Interviewer: The target is a KaiC-like domain-containing protein from unclassified Thermoplasmata: MTSAEDLFYYQSTLILMPSIEYNNVITQLPKKLSEKKICYVTLNKTKASLIDLFNKAEINTENIVFIDAITKSISQVENTKNCYLVSSPQALTELSIVITEVLQQKFDYLIFDLLTTLMIYQREEEPVIRFISNIVNKIKTSDCKGIFYILNIKKHEALIEESFMVMDKILDSKYITLQEVTQ

The starting nanobody, numbered sequentially, is: QVQLVESGGGLAKPGGSLRLSCVATGTGFTMLLVGWYRQAPGKDRELVAEIRPGGDIYYADSVKGRFTISRDDAKNAVYLQMSDLKSEDTAVYYCNIDTLSLDGDNNGIFEYWGQGTRVTVSS

A model of the two together, with the target as the first chain:
């Protein structure tokens, strides 16, 4: 069985997955990091939805600090405890500033959920790739390791290819989900 | 499960008009990125027009000023009004939608394609 230390040895890791595997990956990967301090950046699911999903999967959320870039874009909500709100997935400068500030709290991992949402909200690829490169660089200058989710959607193939060029390691999602059978 | 049903294709003369429709069937989702693609015989599929969740609209240079994309979220529908049609607009047109599933157990992003509707522009 492959440990989290083996899977996430490099400073930045891209997890490539088909859409149907998304909920399985986002529940299985945090289980591998159960004792670690995590900064969870969410652009696809609201913090509220993730907490419900994590509770059903028996994932302890006490060690997770959230940066939620989707809830404000779809509802009128206030900041909550252990959650930093960003206006929308397209607010790349605000998101970068918030990530930089939150990372000063020292984390073992940053999980970015997910890169595909950036291209859904952004017309141009260049600002998105520049944003990703900047975040990866901030992780490389810290004791934090970055784990980035991306969906294998053909029309977003250019983002996938450019993300490959920025990341230290690429993993297929099956390496995250295979351990369920042996348990 | 979401299925996309396109309609409105057919034969047109140069300078004519057609209106394409795409209806996403099913429940429990929100449309995010919606668009129209086309594929002419022997060519790669190309983006024609799309609307992003924030309302930004893109048109390919070849159709700008002649085609208009629109959406009706209450009906889960996407439209392409094509005017001043040219022979080079001849292609199979595909509706493409990224959805956000609102099902609590699978609240993720899914991509769907229609089966295509044929547009032929000829004299």
């Amino acid at each position: 069985m492959t440990s989290a230390e083996d899977l996430f040895y490099y400073q930045s890791t891209l997890i490539l997955m088909p859409s149907i595997e998304y909920n399985n990956v986002i529940t299985q990967l945090p289980k591998k990091l159960s004792e670690k301090k995590i900064c969870y950046v969410t652009l696809n699911k609201t913090k509220a939805s993730l907490i419900d999903l994590f509770n059903k999967a028996e994932i302890n959320t006490e060690n997770i600090v959230f940066i939620d870039a989707i809830t404000k874009s779809i509802s009128q909500v206030e900041n909550t405890k252990n959650c930093y709100l960003v206006s929308s997935p397209q607010a790349l400068t605000e998101l970068s500033i918030v990530i930089t500030e939150v990372l000063q709290q020292k984390f073992d991992y940053l999980i970015f959920d997910l890169l595909t949402t950036l291209m859904i909200y952004q017309r141009e690829e260049e600002p998105v790739i520049r944003f990703i490169s900047n975040i990866v660089n901030k992780i490389k200058t810290s004791d934090c390791k970055g784990i980035f989710y991306i969906l294998n959607i053909k029309k977003h193939e250019a983002l996938i290819e450019e993300s490959f060029m920025v990341m230290d390691k690429i993993l297929d999602s099956k390496y995250i989900t295979l351990q369920e059978v042996t348990q | 499960q979401v299925q996309l049903v396109e309609s409105g294709g057919g034969l047109a003369k140069p300078g004519g008009s057609l209106r394409l429709s795409c209806v996403a069937t099913g429940t429990g989702f929100t449309m995010l990125l919606v668009g129209w693609y086309r594929q002419a015989p022997g060519k790669d599929r190309e983006l024609v027009a799309e609307i992003r969740p924030g309302g930004d609209i893109y048109y390919a240079d070849s159709v700008k000023g002649r085609f208009t994309i629109s959406r009706d979220d209450a009906k889960n529908a996407v439209y392409l009004q094509m005017s001043d049609l040219k022979s080079e607009d001849t292609a199979v047109y595909y509706c493409n939608i990224d959805t956000l599933s609102l099902d609590g157990d699978n609240n993720g992003i899914f991509e769907y394609w229609g089966q295509g509707t044929r547009v032929t522009v000829s004299s």

Designer: Nothing here is measured in a lab; structures and outcomes alike are computed predictions.

Interviewer: Does the nanobody swap Asn106→Leu strengthen binding?

Designer: No, predicted binding stays about the same. Either side chain in this CDR3 position only grazes the target's Ile20, so the swap is dropped.

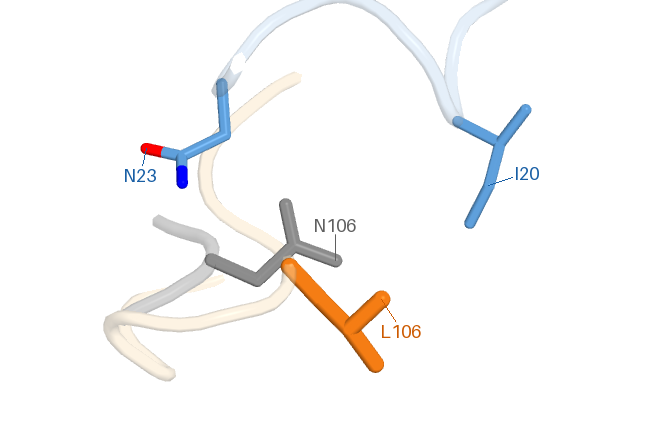
Asn106→Leu near target Ile20 and Asn23, with the old side chain gray, the new one orange and target residues blue. The close-ups each come from a single predicted structure, whose polar contacts are dashed; the text counts only contacts that most of the models share.

Interviewer: What's the likely effect of Arg52→Asp, in CDR2?

Designer: A large predicted loss, with no reliable placement. Arg52 hydrogen-bonds to the target backbone at Met119 and Ile120 and lies against Gln122 and Arg123. Aspartate would remove the like-charge pairing with Arg123, but here the lost reach may matter more.

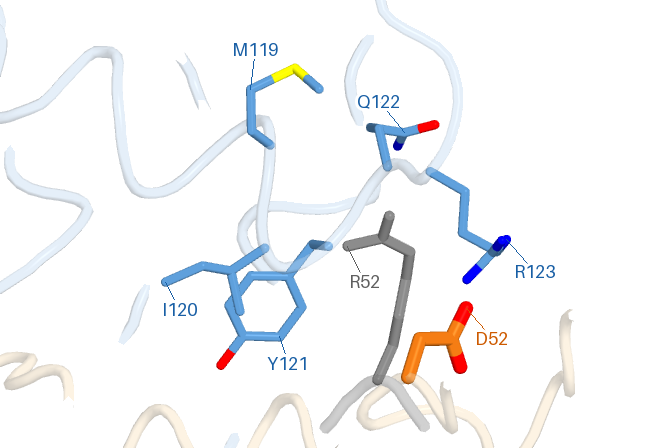
Arg52→Asp beside target residues Met119 to Arg123.

Interviewer: Is my colleague right that Asn107→Gly binds more poorly?

Designer: No, it is predicted to bind more strongly and becomes the current lead. Asn107 rests against the target's Lys45, which glycine only brushes, while the nanobody's Asn106 now settles against target Ile20. Glycine's flexibility may let CDR3 sit better.

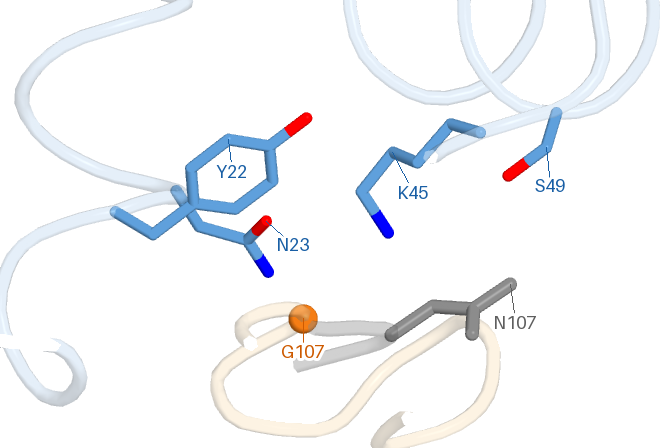
Asn107→Gly near target Tyr22, Asn23 and Lys45.

Interviewer: Say whether Leu33→Met/Arg52→His/Tyr58→Gln/Gly107→Gln raises binding.

Designer: It doesn't; predicted binding falls sharply and the nanobody shifts. Met33 and Gln107 gain contacts, but His52 keeps only the backbone bond to target Ile120, and Gln58 nearly loses target Arg123. The nanobody's Glu50 also loses its salt bridge to Arg123, although Asp56 gains one.

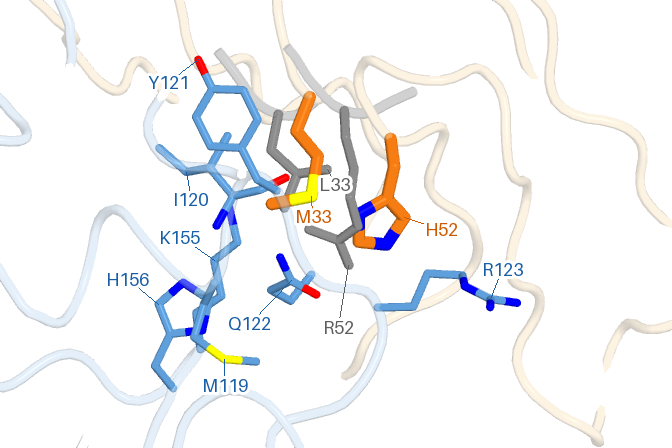
Arg52→His and Leu33→Met near target Ile120, Arg123 and Lys155.

Interviewer: Does Arg52→Gln/Pro53→Asn/Tyr58→His/Glu111→Arg hold on more tightly?

Designer: Seemingly not; its predicted grip loosens greatly, leaving the pose uncertain. In the current lead, Pro53 sits against target Ile120 and Tyr121, and Glu111 pairs with target Lys155. Arginine at 111 could repel that lysine, but no swap is isolated.

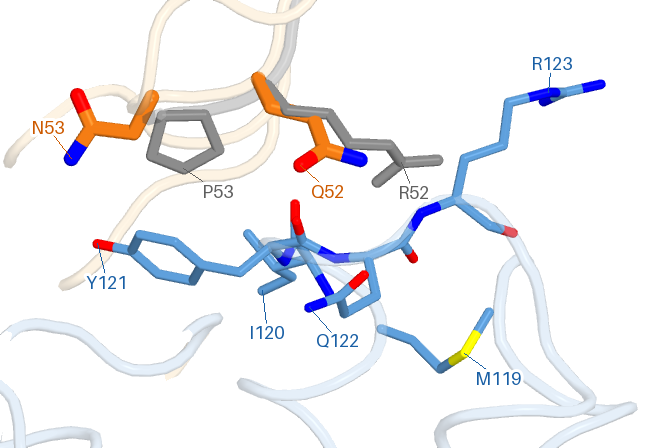
Arg52→Gln and Pro53→Asn, laid onto the earlier pose, beside target Met119 to Arg123.

Interviewer: Does Gly54→Met/Gly107→Gln/Ile109→Tyr/Phe110→Leu outperform the current lead?

Designer: No, it is predicted to do far worse, with no trustworthy pose. Ile109 nestles among the target's Asn44, Ile120, Leu151 and Ile153, and Phe110 covers target Ser19 and Ile20. Tyrosine may crowd the first site, while leucine may underfill the second.

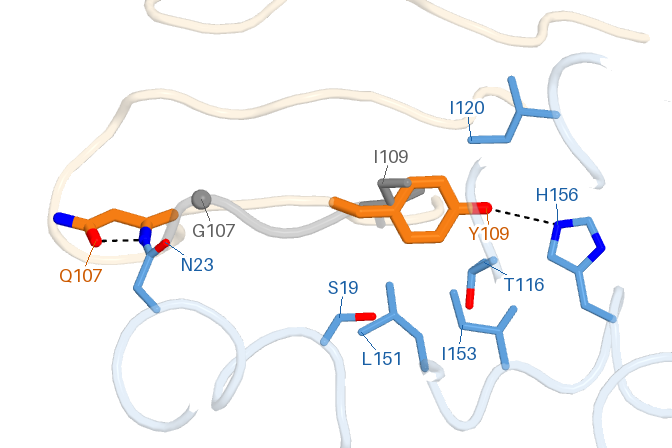
Ile109→Tyr and Gly107→Gln near target Ser19, Asn23, Ile120 and Leu151.

Interviewer: Does Arg52→Asp strengthen binding now that position 107 is glycine?

Designer: No, predicted binding again gets much weaker, without a dependable pose. Glycine evidently doesn't make up for losing the arginine's bonds to the target backbone.

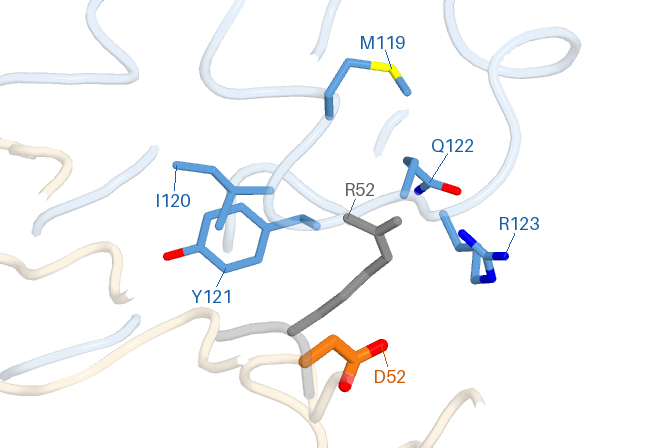
Arg52→Asp near target Met119, Ile120 and Arg123.

Interviewer: What should we expect from Asp98→Leu, in CDR3?

Designer: A large predicted loss, with the placement unresolved. Asp98 forms a salt bridge with target Lys155 and a hydrogen bond with His156. Leucine can make neither, and in this mutant nothing appears to compensate.

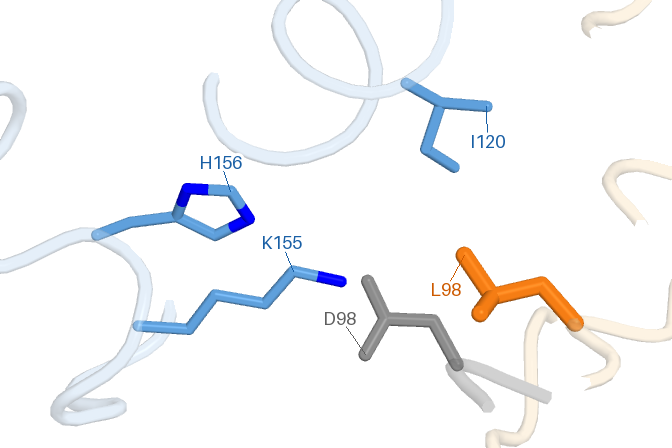
Asp98→Leu near target Ile120, Lys155 and His156.

Interviewer: My colleague thinks Leu32→Met/Leu33→Ile/Tyr58→Gln/Gly107→Ser binds more poorly. Is that so?

Designer: Yes, far more poorly by prediction, and no clear pose emerges. Leu32 in CDR1 leans on target Ile120, and Tyr58 on target Arg123. Disturbing both supports may contribute; positions 33 and 107 have only faint contacts to lose.

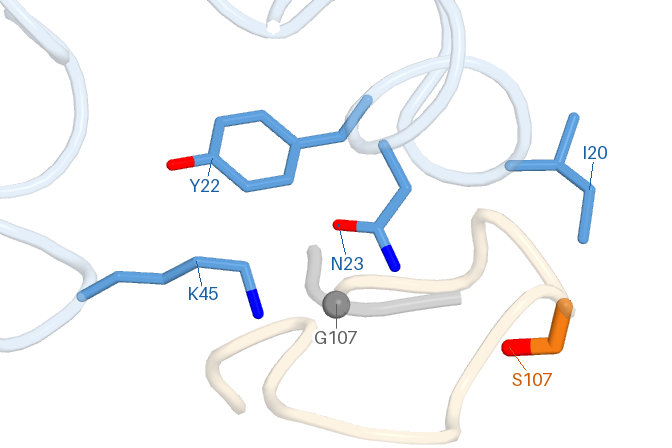
Gly107→Ser, laid onto the earlier pose, near target Tyr22, Asn23 and Lys45.

Interviewer: Tell me whether Tyr58→Asn/Asp103→Glu/Asn106→Leu/Gly107→Asn raises binding.

Designer: It doesn't; it lowers predicted binding. Asn58 still touches target Arg123, but Asp56 replaces Glu50 as that arginine's salt-bridge partner. Asn107 regains target Lys45 while position 106 eases off Ile20, reversing changes that came with glycine.

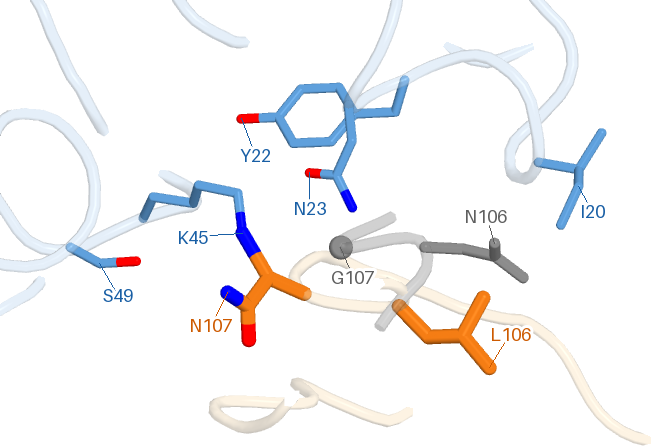
Gly107→Asn and Asn106→Leu near target Ile20, Asn23 and Lys45.

Interviewer: Does Leu33→Ile/Leu100→Met/Gly107→Asn/Phe110→Trp grip more tightly?

Designer: Seemingly not; the modelled grip is far looser. Ile33, Met100 and Asn107 gain contact with target Ile120, Asn44 and Lys45 respectively, and Trp110 keeps phenylalanine's partners. Asn106 loses target Ile20, but the contacts don't explain so large a drop.

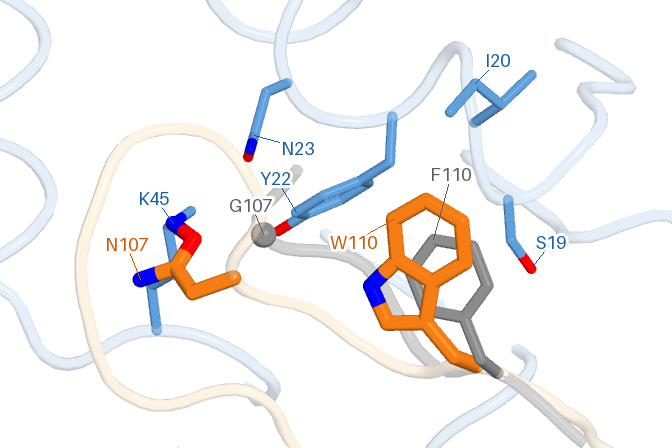
Gly107→Asn and Phe110→Trp near target Ser19, Ile20 and Lys45.

Interviewer: Does Thr30→Ile/Thr99→Ile/Gly107→Asn/Gly108→Asp beat the current lead?

Designer: No, it is predicted to fall far behind, with no settled placement. Neither threonine touches the target steadily, and the glycines only skim it. Lost contacts explain little, so altered loop shape is one possibility.

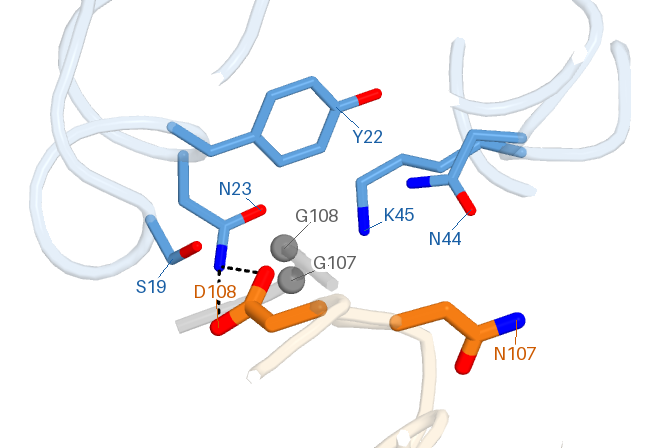
Gly107→Asn and Gly108→Asp near target Ser19, Tyr22 and Lys45.

Interviewer: Does Asn106→Leu strengthen binding with glycine next door?

Designer: No, computed binding is about level, so Asn106 stays. Leucine keeps the contact with target Ile20 and adds hydrogen bonds to Asn23 through its backbone, without evident benefit.

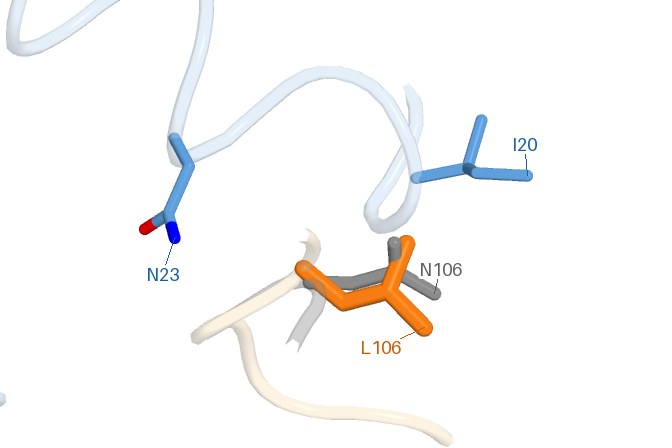
Asn106→Leu beside target Ile20 and Asn23.

Interviewer: What's the likely effect of Arg52→Tyr?

Designer: No real predicted change, so Arg52 stays. The ring lies along target Ile120 to Arg123, and the nanobody shifts, bringing its Leu32 against target Tyr121 but breaking Asp98's bond to target His156. Broader packing may offset the lost hydrogen bonds.

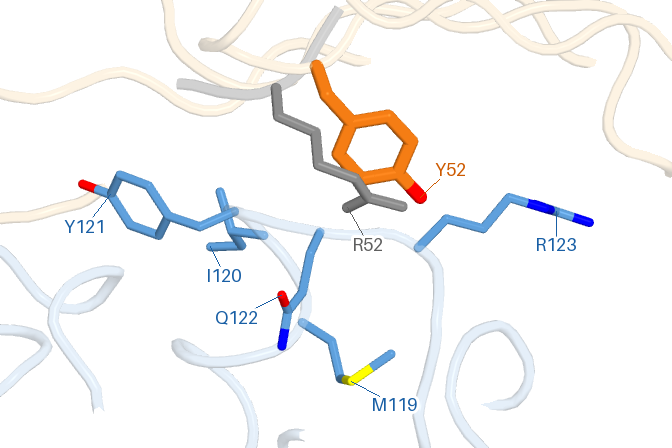
Arg52→Tyr beside target Met119 to Arg123.

Interviewer: Is it true, as my colleague thinks, that Leu32→Ile/Pro53→Leu/Asp98→Glu/Gly108→Arg binds more poorly?

Designer: Yes, predicted binding is much weaker and the pose is doubtful. Leu32 and Pro53 both meet target Ile120, so reshaping them may spoil that fit. Glu98 keeps the charge suited to target Lys155, but is longer than aspartate.

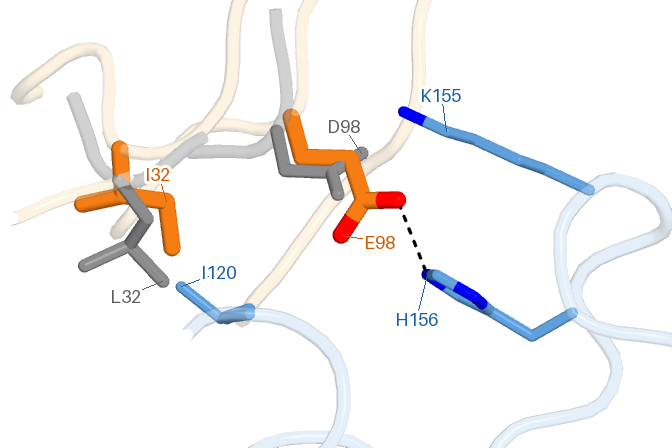
Asp98→Glu and Leu32→Ile near target Ile120, Lys155 and His156.

Interviewer: Say whether Tyr58→Ile/Asn96→Leu/Gly108→Ile/Ile109→Gly raises binding.

Designer: It doesn't; predicted binding drops steeply, with no convincing pose. Gly109 has no side chain to fill the target's hydrophobic patch around Leu151, and Leu96 cannot keep asparagine's hydrogen bond to target Lys155. Either could contribute.

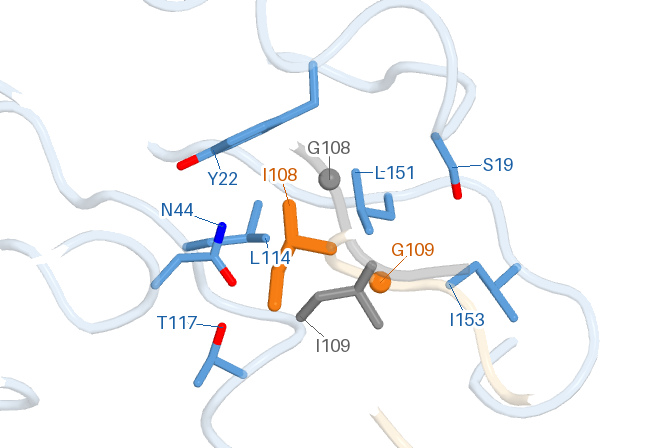
Ile109→Gly and Gly108→Ile near target Ser19, Tyr22, Leu151 and Ile153.

Interviewer: Does Gly54→Asn/Asp98→Leu/Asp103→Glu/Gly108→Ala hold on more tightly?

Designer: Seemingly yes; the prediction improves, making this the current lead. Asn54 gains a hydrogen bond to target Gln90, and Ala108 meets target Tyr22, while Glu103 has no lasting contact. Leu98 trades polar bonds for packing against target Ile120, Ile153 and Lys155. The nanobody's Glu50 switches its salt bridge from Arg123 to Lys155, which may explain why leucine is now tolerated.

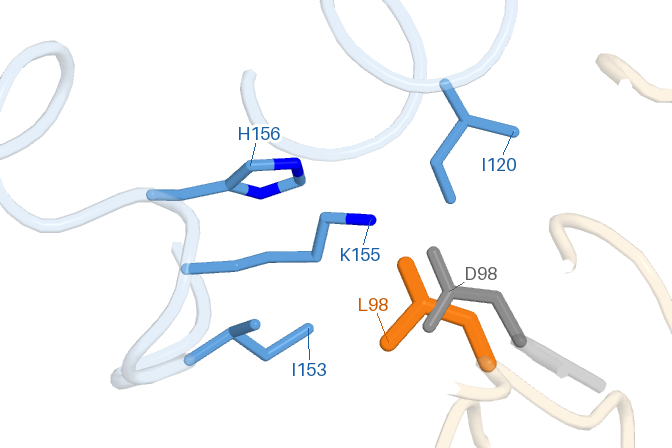
Asp98→Leu near target Ile120, Ile153, Lys155 and His156.

Interviewer: Does Arg52→Asp/Asp56→Asn/Gly104→Pro/Gly107→Glu outperform the current lead?

Designer: Yes, it is predicted to, and all four swaps are kept. Asp52 gives up arginine's backbone bonds for a salt bridge with target Arg123, to which Asn56 also hydrogen-bonds through its backbone. Glu107 forms a salt bridge with target Lys45 and backbone bonds to Asn23 and Lys45. Pro104 makes no steady contact. Since Arg52→Asp loses alone, its surroundings seem decisive, though no single swap can take the credit.

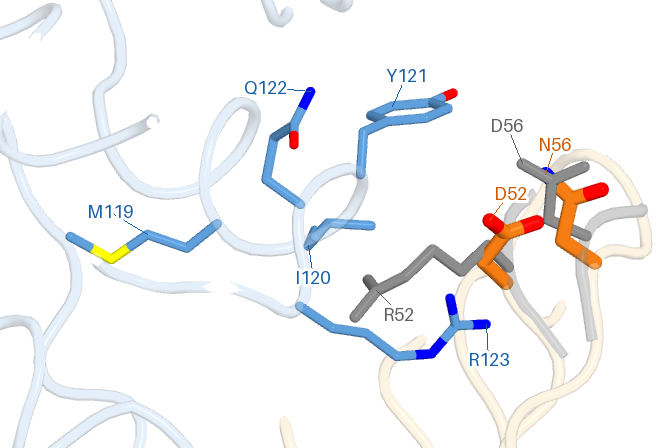
Arg52→Asp and Asp56→Asn beside target Met119 to Arg123.

Interviewer: Which design is best overall?

Designer: That last mutant, with a confidently modelled interface and far better predicted binding than the start: QVQLVESGGGLAKPGGSLRLSCVATGTGFTMLLVGWYRQAPGKDRELVAEIDPNGNIYYADSVKGRFTISRDDAKNAVYLQMSDLKSEDTAVYYCNILTLSLEPDNEAIFEYWGQGTRVTVSS

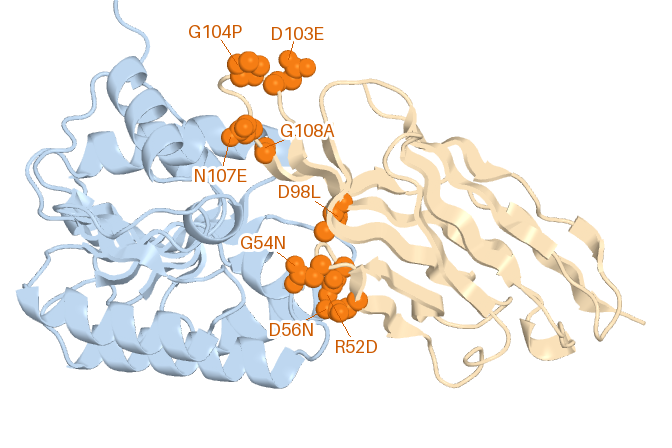
The final complex, with the target pale blue, the nanobody pale orange and side chains that differ from the start as orange spheres.

Interviewer: So what does this target want from a binder?

Designer: The predictions favor a hydrophobic center. The nanobody's Leu33, Pro53, Leu98 and Ile109 surround target Ile120, and Phe110 covers target Ser19 and Ile20.

Around that, they favor acidic partners for the target's positive charges: Glu50 and Asp52 for Arg123, Glu50 also for Lys155, and Glu107 for Lys45. The nanobody's Asn54 and Asn96 add hydrogen bonds to target Gln90 and Lys155, Tyr58 supports target Arg123, and Ala108 fits against target Tyr22.

They argue against asparagine at 107 and show no gain from leucine at 106. Every mutant altering Pro53, Tyr58, Ile109 or Phe110 fares worse, though always with other swaps present. Above all, avoid introducing Asp52 or Leu98 alone: each is favored only alongside other changes.